Side-chain swaps in a nanobody against a PUA-like domain

The target is a PUA-like domain-containing protein from Flavobacteriaceae, annotated as ribosomal RNA small subunit methyltransferase E. The binder is a 112-residue nanobody, numbered sequentially along its chain rather than by an antibody scheme.

Target: MQLFHNPNISNKTKLFSFSKEESRHIVKVLRKKIGDKLDITNGMGWLFTSKIISADIKKCVVSIETKTLQPKKNQLLLLL

Starting design: EVQLVESGGGLVQAGGSLRLSCVASGITIIHDVLAWYRQPPGNERDWVATILDDSTIYADSVKGRFTVSRDNAKNTLYLQMNSLEPEDTATYYCWDDKYNIWGQGTLVTVSS

The two are predicted to dock like this:
């Protein structure tokens, strides 16, 4: 499960798109496809699990499946 | 038994508008991730827009011109296409993520 950091994702986010640079990395370098899973942290203790719904090299789009506030000890690790 | 059917395609002049519909049968789509894709003649299928509940994301090439919406009572997904350009010429497909199903497509031709 790949972990990505993005401060702009919140607990209200349902659909999320990556930057052009991250999208190129996900699609071209990591060769991810529709249906593949990604984890995202916002740097504020939240872990978001997601599923790729568009593997567009310029704008990779995911749907957020779960949103979990991590325990305090794990929150410090996610911030580092 | 599970089916998506697109309609509303046709020939339109550049600058015109069309509204596409995608009617689902055999499933209820109101909580699903739904998307529109298009396939220009001789090219690969391209992503256009995605909707989940009241969240939407658009490809940069259509943002500001296209609006995706749905009518939960009619189990129907819509694509409102405004300010159409010849580059929008394609067969348009709707897609449901949960069931990984596609419609048969509806052809949109934009003439200059």
């Amino acid at each position: 499960m790949q972990l990505f950091h993005n401060p702009n994702i919140s607990n209200k986010t349902k659909l999320f798109s990556f930057s052009k640079e991250e999208s190129r990395h996900i699609v071209k370098v990591l060769r991810k496809k529709i249906g593949d899973k990604l984890d995202i942290t916002n740097g504020m203790g939240w872990l978001f699990t997601s599923k790729i719904i568009s593997a567009d090299i310029k704008k990779c789009v995911v749907s957020i499946e779960t949103k979990t506030l991590q325990p305090k000890k794990n929150q410090l690790l996610l911030l580092l | 038994e599970v089916q998506l059917v697109e309609s509303g395609g046709g020939l339109v002049q550049a600058g015109g508008s069309l509204r596409l519909s995608c009617v689902a049968s055999g499933i209820t789509i109101i909580h699903d991730v739904l998307a529109w894709y298009r396939q220009p003649p001789g090219n690969e299928r391209d992503w256009v827009a995605t909707i989940l509940d009241d969240s939407t994301i658009y490809a940069d090439s259509v943002k500001g011109r296209f609006t995706v919406s749905r009518d939960n009572a009619k189990n129907t997904l819509y694509l409102q296409m405004n300010s159409l350009e010849p580059e929008d010429t394609a067969t348009y497909y709707c897609w449901d993520d949960k069931y990984n199903i596609w419609g048969q497509g509806t052809l949109v031709t934009v003439s200059s």

The nanobody sits against a patch of strands and adjoining loops. In CDR2, Thr50, Leu52, Ser55 and Ile57 gather around target Leu15, and Asp53 pairs with target Lys14. Val33, Tyr37 and Trp95 meet target Ile53, while framework Trp47 lies over target Ser54, Lys59 and Val61. Binder Asp60 and Asp97 form salt bridges with target Lys59 and Lys51, respectively.

All structures and effects here are computed, by comparing predicted interfaces, and none is measured. Each step makes one swap in the parent sequence, meaning the best design so far, and is judged against it.

The first step is I30R, and predicted affinity holds steady. Neither isoleucine nor arginine makes a lasting contact from this CDR1 position, so the new charge apparently finds no partner. The parent sequence keeps Ile30.

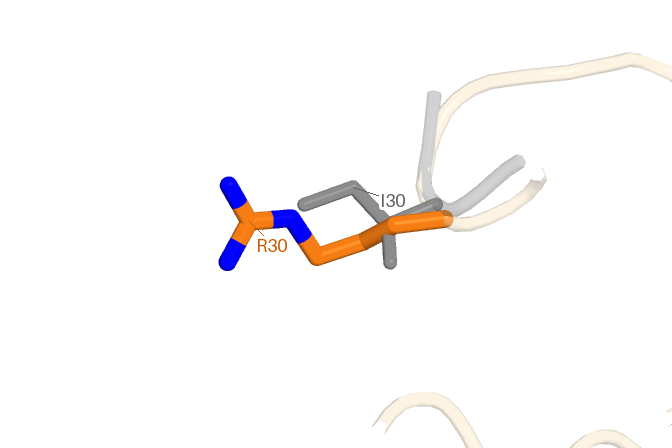
I30R, with no target residue near enough to draw; close-ups show the old side chain in gray, the new in orange and target residues in blue. The close-ups each come from a single predicted structure, whose polar contacts are dashed; some don't hold up in repeat predictions, and the text doesn't count them.

With S55D, predicted affinity is about the same. Aspartate rests against target Leu15 as serine does, and forms no salt bridge with nearby target Lys14. Ser55 stays.

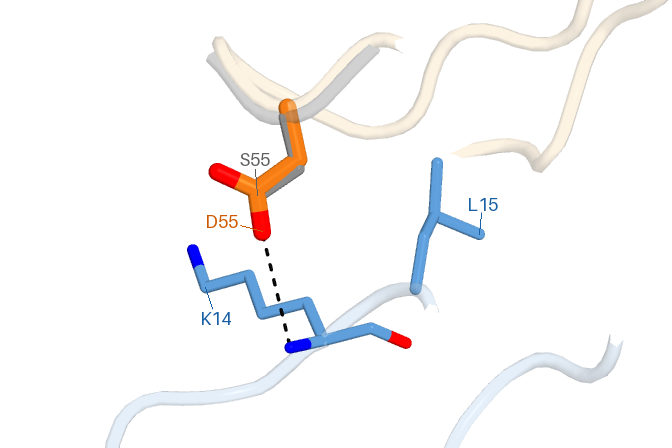
S55D beside target Lys14 and Leu15.

D53A makes predicted affinity fall sharply. Binder Asp53 both leans on target Lys14 and pairs with its positive charge. Alanine cannot form that salt bridge, a likely reason why the variant has no reliable docking position. The swap is dropped.

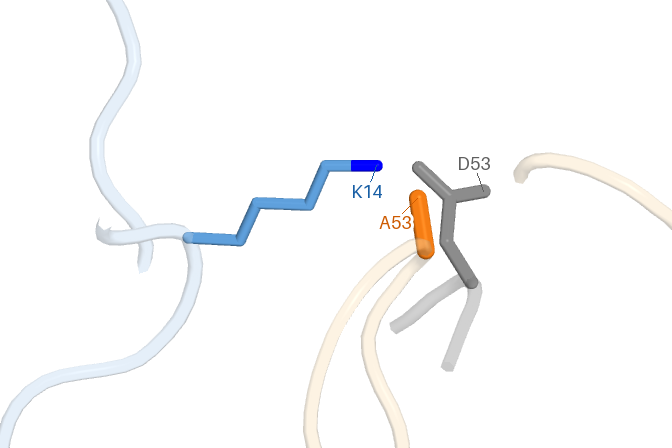
D53A laid onto the parent's pose, with target Lys14.

Predicted affinity falls steeply with L52D. Leu52 nestles against target Lys14 and Leu15, where a carboxylate would probably lose water without adequate compensation. The modelled binding mode becomes uncertain, and leucine remains.

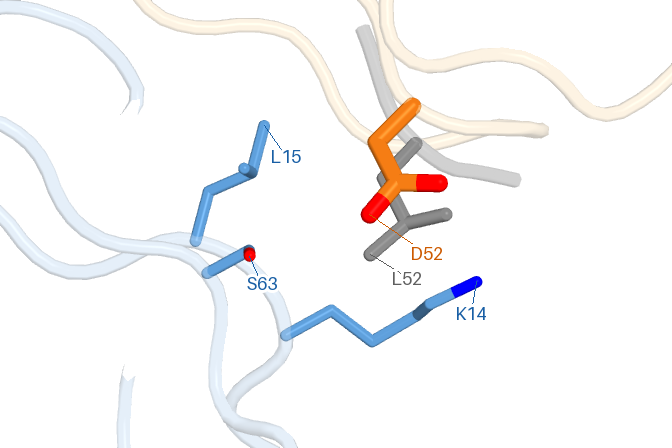
L52D with target Lys14, Leu15 and Ser63.

T28I leaves predicted affinity essentially unchanged. This CDR1 position has no persistent contact with either side chain, so the added hydrophobic surface seems to go unused. Thr28 is kept.

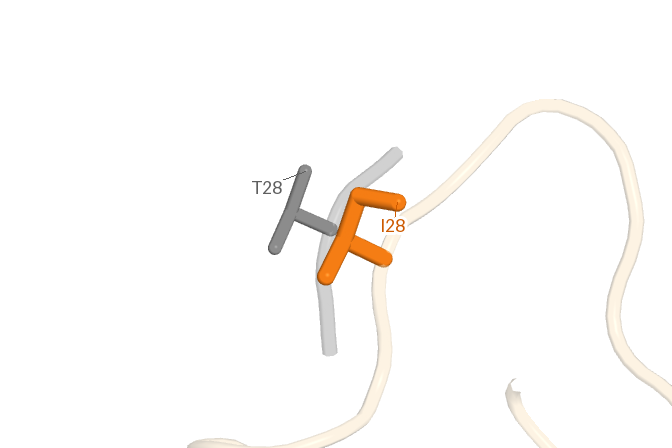
T28I, with no target residue close enough to show.

After T50A, predicted affinity barely moves. Thr50 sits against target Leu15 and Ile53, which alanine only grazes, and binder Trp47 loses its packing against target Lys59. These contacts appear to contribute little. The parent sequence is unchanged.

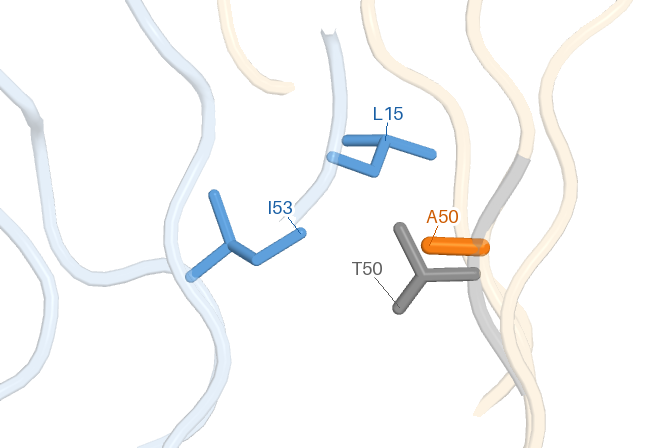
T50A with target Leu15 and Ile53.

I51Y brings a large fall in predicted affinity. Ile51 only brushes target Leu15, so direct contacts do not explain why the variant cannot be placed with confidence. Tyrosine may disturb the nanobody's own packing beneath CDR2. Ile51 stays.

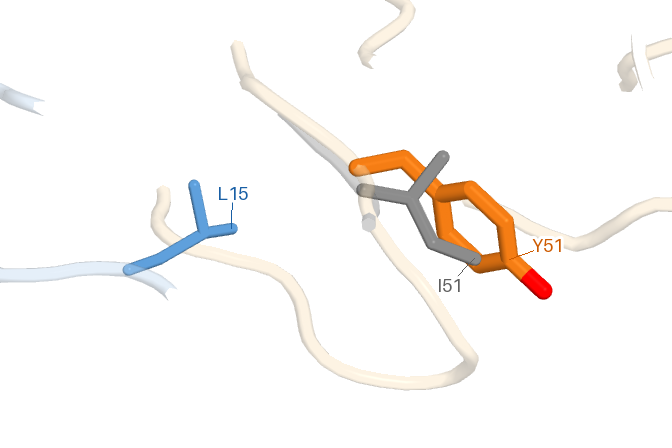
I51Y near target Leu15.

Y58V has no appreciable effect on predicted affinity. Position 58 hydrogen-bonds to target Lys59 through its own backbone, which valine does as readily as tyrosine. The parent sequence retains Tyr58.

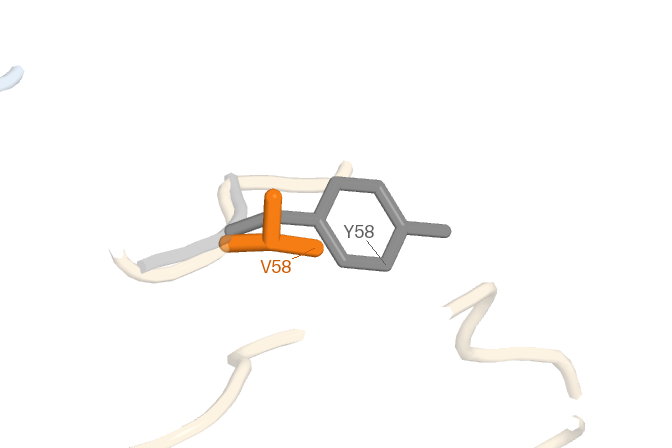
Y58V, with no target residue within drawing range.

With D54G, predicted affinity falls. Binder Asp54 has no steady partner on the target, so no lost contact accounts for this, yet the pose becomes doubtful. Glycine may loosen the turn that presents Leu52 and Asp53. The swap is set aside.

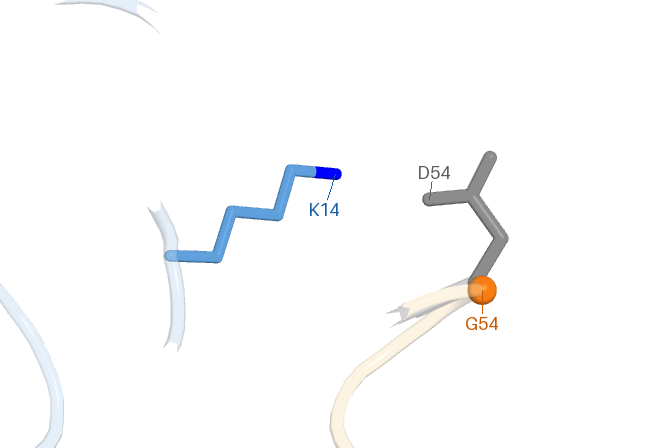
D54G near target Lys14.

D53I sends predicted affinity far down, and no dependable complex emerges. Isoleucine offers more packing surface than alanine but likewise cannot pair with target Lys14. Together, these swaps suggest that the aspartate's charge matters, and it stays.

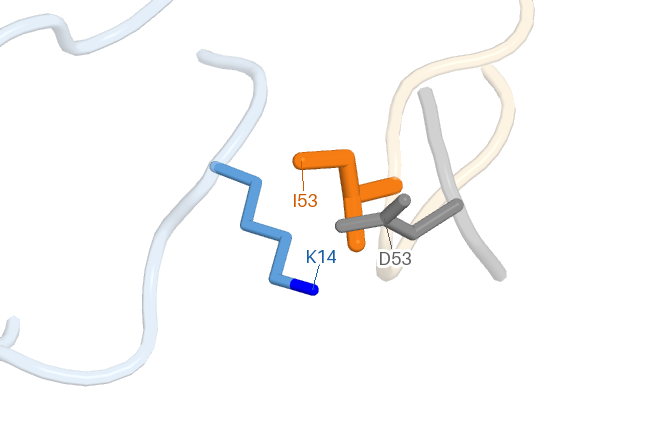
D53I superimposed on the parent's pose, with target Lys14.

Predicted affinity falls heavily with V33P. Val33 of CDR1 rests on target Ile53. Proline removes a backbone NH and constrains the chain, which may explain why the variant has no well-defined placement. Valine is retained.

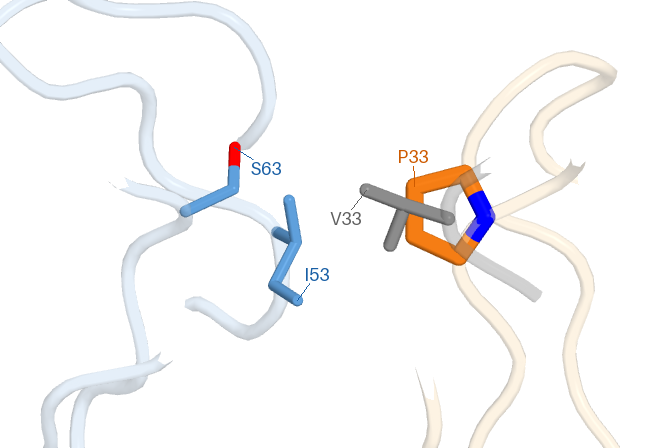
V33P with target Ile53 and Ser63.

L52F produces a clear fall in predicted affinity. Phenylalanine is hydrophobic like leucine, but its rigid ring may fit poorly against target Lys14 and Leu15. The docking is too uncertain to assign new contacts, and Leu52 remains.

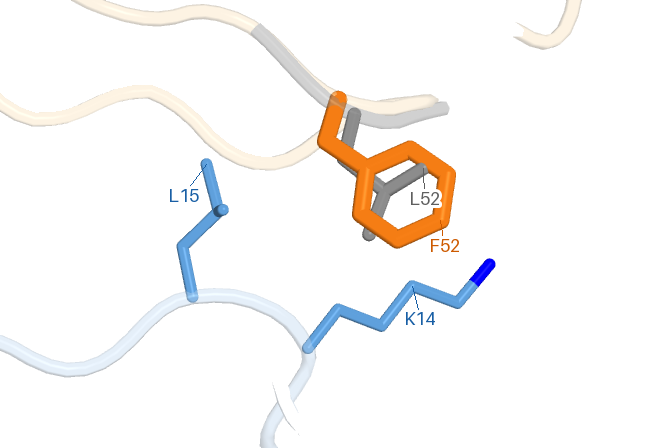
L52F beside target Lys14 and Leu15.

For L52I, predicted affinity falls a long way, again without a trustworthy pose. Isoleucine matches leucine in size but branches closer to the backbone. Since aspartate and phenylalanine also fare poorly, the site seems to need leucine's particular shape, and the parent sequence keeps it.

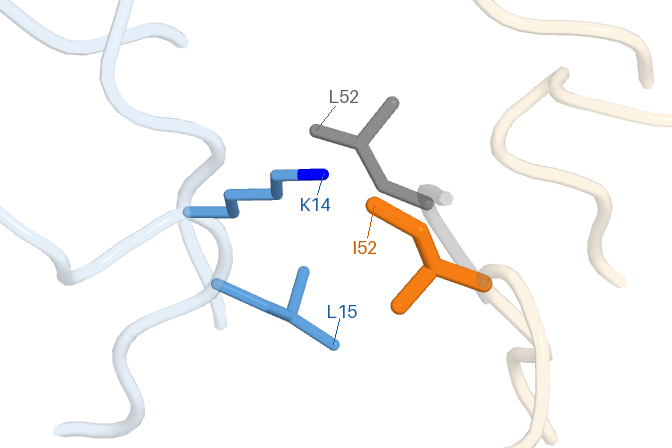
L52I beside target Lys14 and Leu15.

V33D causes predicted affinity to fall sharply. It puts a charge where valine meets the hydrocarbon side chain of target Ile53, and the modelled complex becomes unreliable. As with proline, the swap may upset this nonpolar contact or the local backbone. Val33 stays.

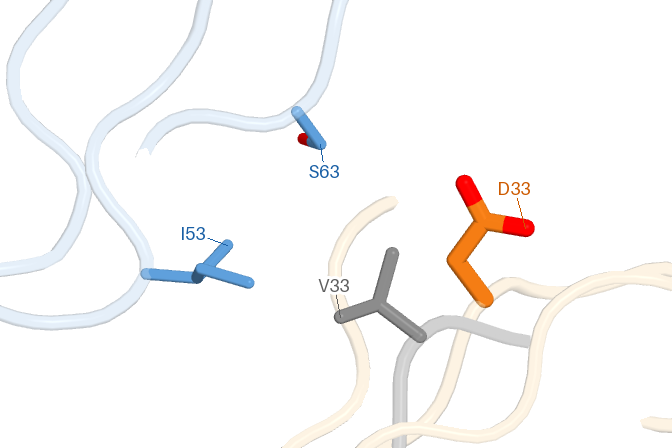
V33D with target Ile53 and Ser63.

With T50F, predicted affinity rises sharply. Threonine touches target Leu15 and Ile53, whereas phenylalanine spreads over target Ile53, Ser54 and Val61. The ring plausibly fills space that threonine and alanine both leave open.

The wider interface shifts too. Binder Trp47 gains hydrogen bonds to target Ser54 and Asp56, while binder Asp46 comes close to the like charge of target Asp56. Val33 loses its packing on target Ile53, Tyr37 its hydrogen bond to that residue's backbone, and Trp95 its contact with target Ile34. The gain belongs to this whole rearrangement, and T50F enters the parent sequence.

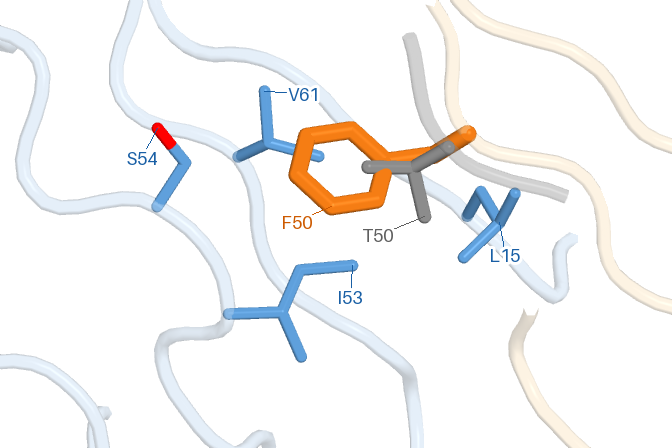
T50F with target Leu15, Ile53, Ser54 and Val61.

S55Q makes predicted affinity rise. Serine simply touches target Leu15, while glutamine lies along target Lys14 and hydrogen-bonds to the backbone of target Lys12, Lys14 and Leu15. Its longer reach and its amide, both donor and acceptor, probably supply what serine and aspartate do not, though aspartate was tried before T50F. S55Q is carried forward.

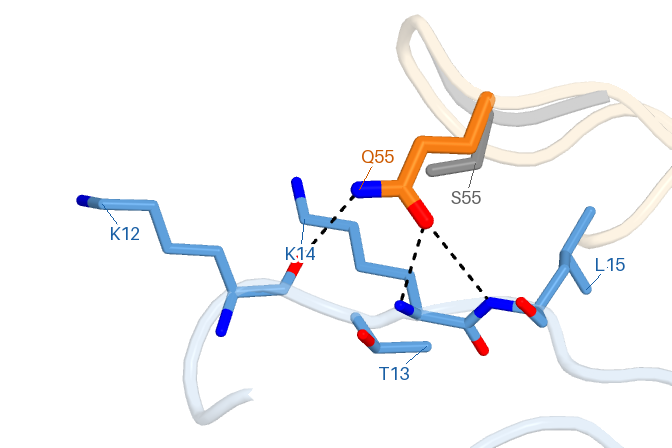
S55Q with target Lys12, Thr13, Lys14 and Leu15.

Predicted affinity falls drastically with I57F. Ile57 fits among target Leu15, Phe16, Ser17 and Val61, a site that may be too tight for a ring. The variant cannot be docked convincingly, so isoleucine stays.

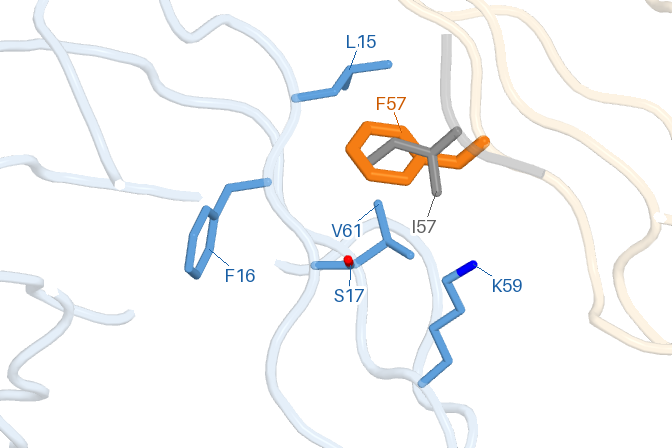
I57F with target Leu15, Phe16, Ser17, Lys59 and Val61.

With Y58W, predicted affinity rises. The backbone hydrogen bond to target Lys59 persists, as it does with valine, and the indole makes no new target contact. Binder Trp47 stops packing on target Asp56 but still hydrogen-bonds to it. The contacts leave the gain unexplained, and Y58W joins the parent sequence.

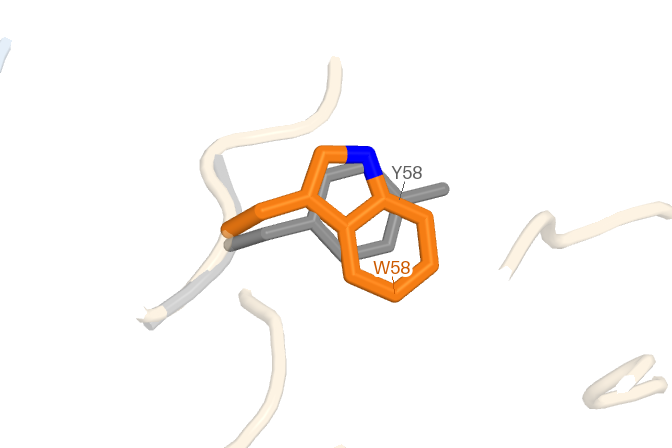
Y58W, with no target residue near enough to include.

The best design overall combines T50F/S55Q/Y58W. Its interface is modelled with confidence, and its predicted affinity is far above that of the start.

Final design: EVQLVESGGGLVQAGGSLRLSCVASGITIIHDVLAWYRQPPGNERDWVAFILDDQTIWADSVKGRFTVSRDNAKNTLYLQMNSLEPEDTATYYCWDDKYNIWGQGTLVTVSS

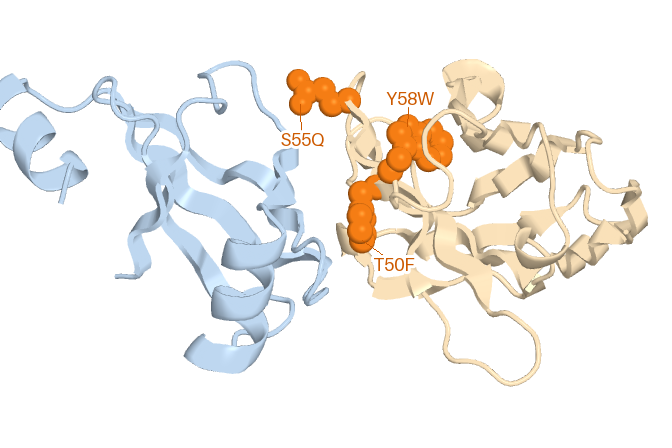
The final complex, with the target pale blue, the binder pale orange and the side chains that differ from the start as orange spheres.

For this target, the predictions favor an interface carried by CDR2 and the adjacent framework, with hydrophobic side chains matched in shape to the strands. Binder position 50 takes an aromatic ring over target Ile53, Ser54 and Val61, while positions 52 and 57 prefer leucine and isoleucine around target Leu15. At the neighbouring loop, the predictions favor Asp53 opposite target Lys14 and Gln55 reaching the exposed backbone. Position 58 bonds through its backbone and does best with tryptophan among the residues tried. Binder Trp47 and the salt bridges from Asp60 and Asp97 also persist, though no swap tests them.

The predictions argue against removing the charge at binder position 53, reshaping Leu52, placing bulky rings at 51 or 57, putting glycine at 54, or, in the starting pose at least, putting proline or aspartate at 33. Positions 28 and 30 lie away from the interface and show no computed benefit from the swaps tried.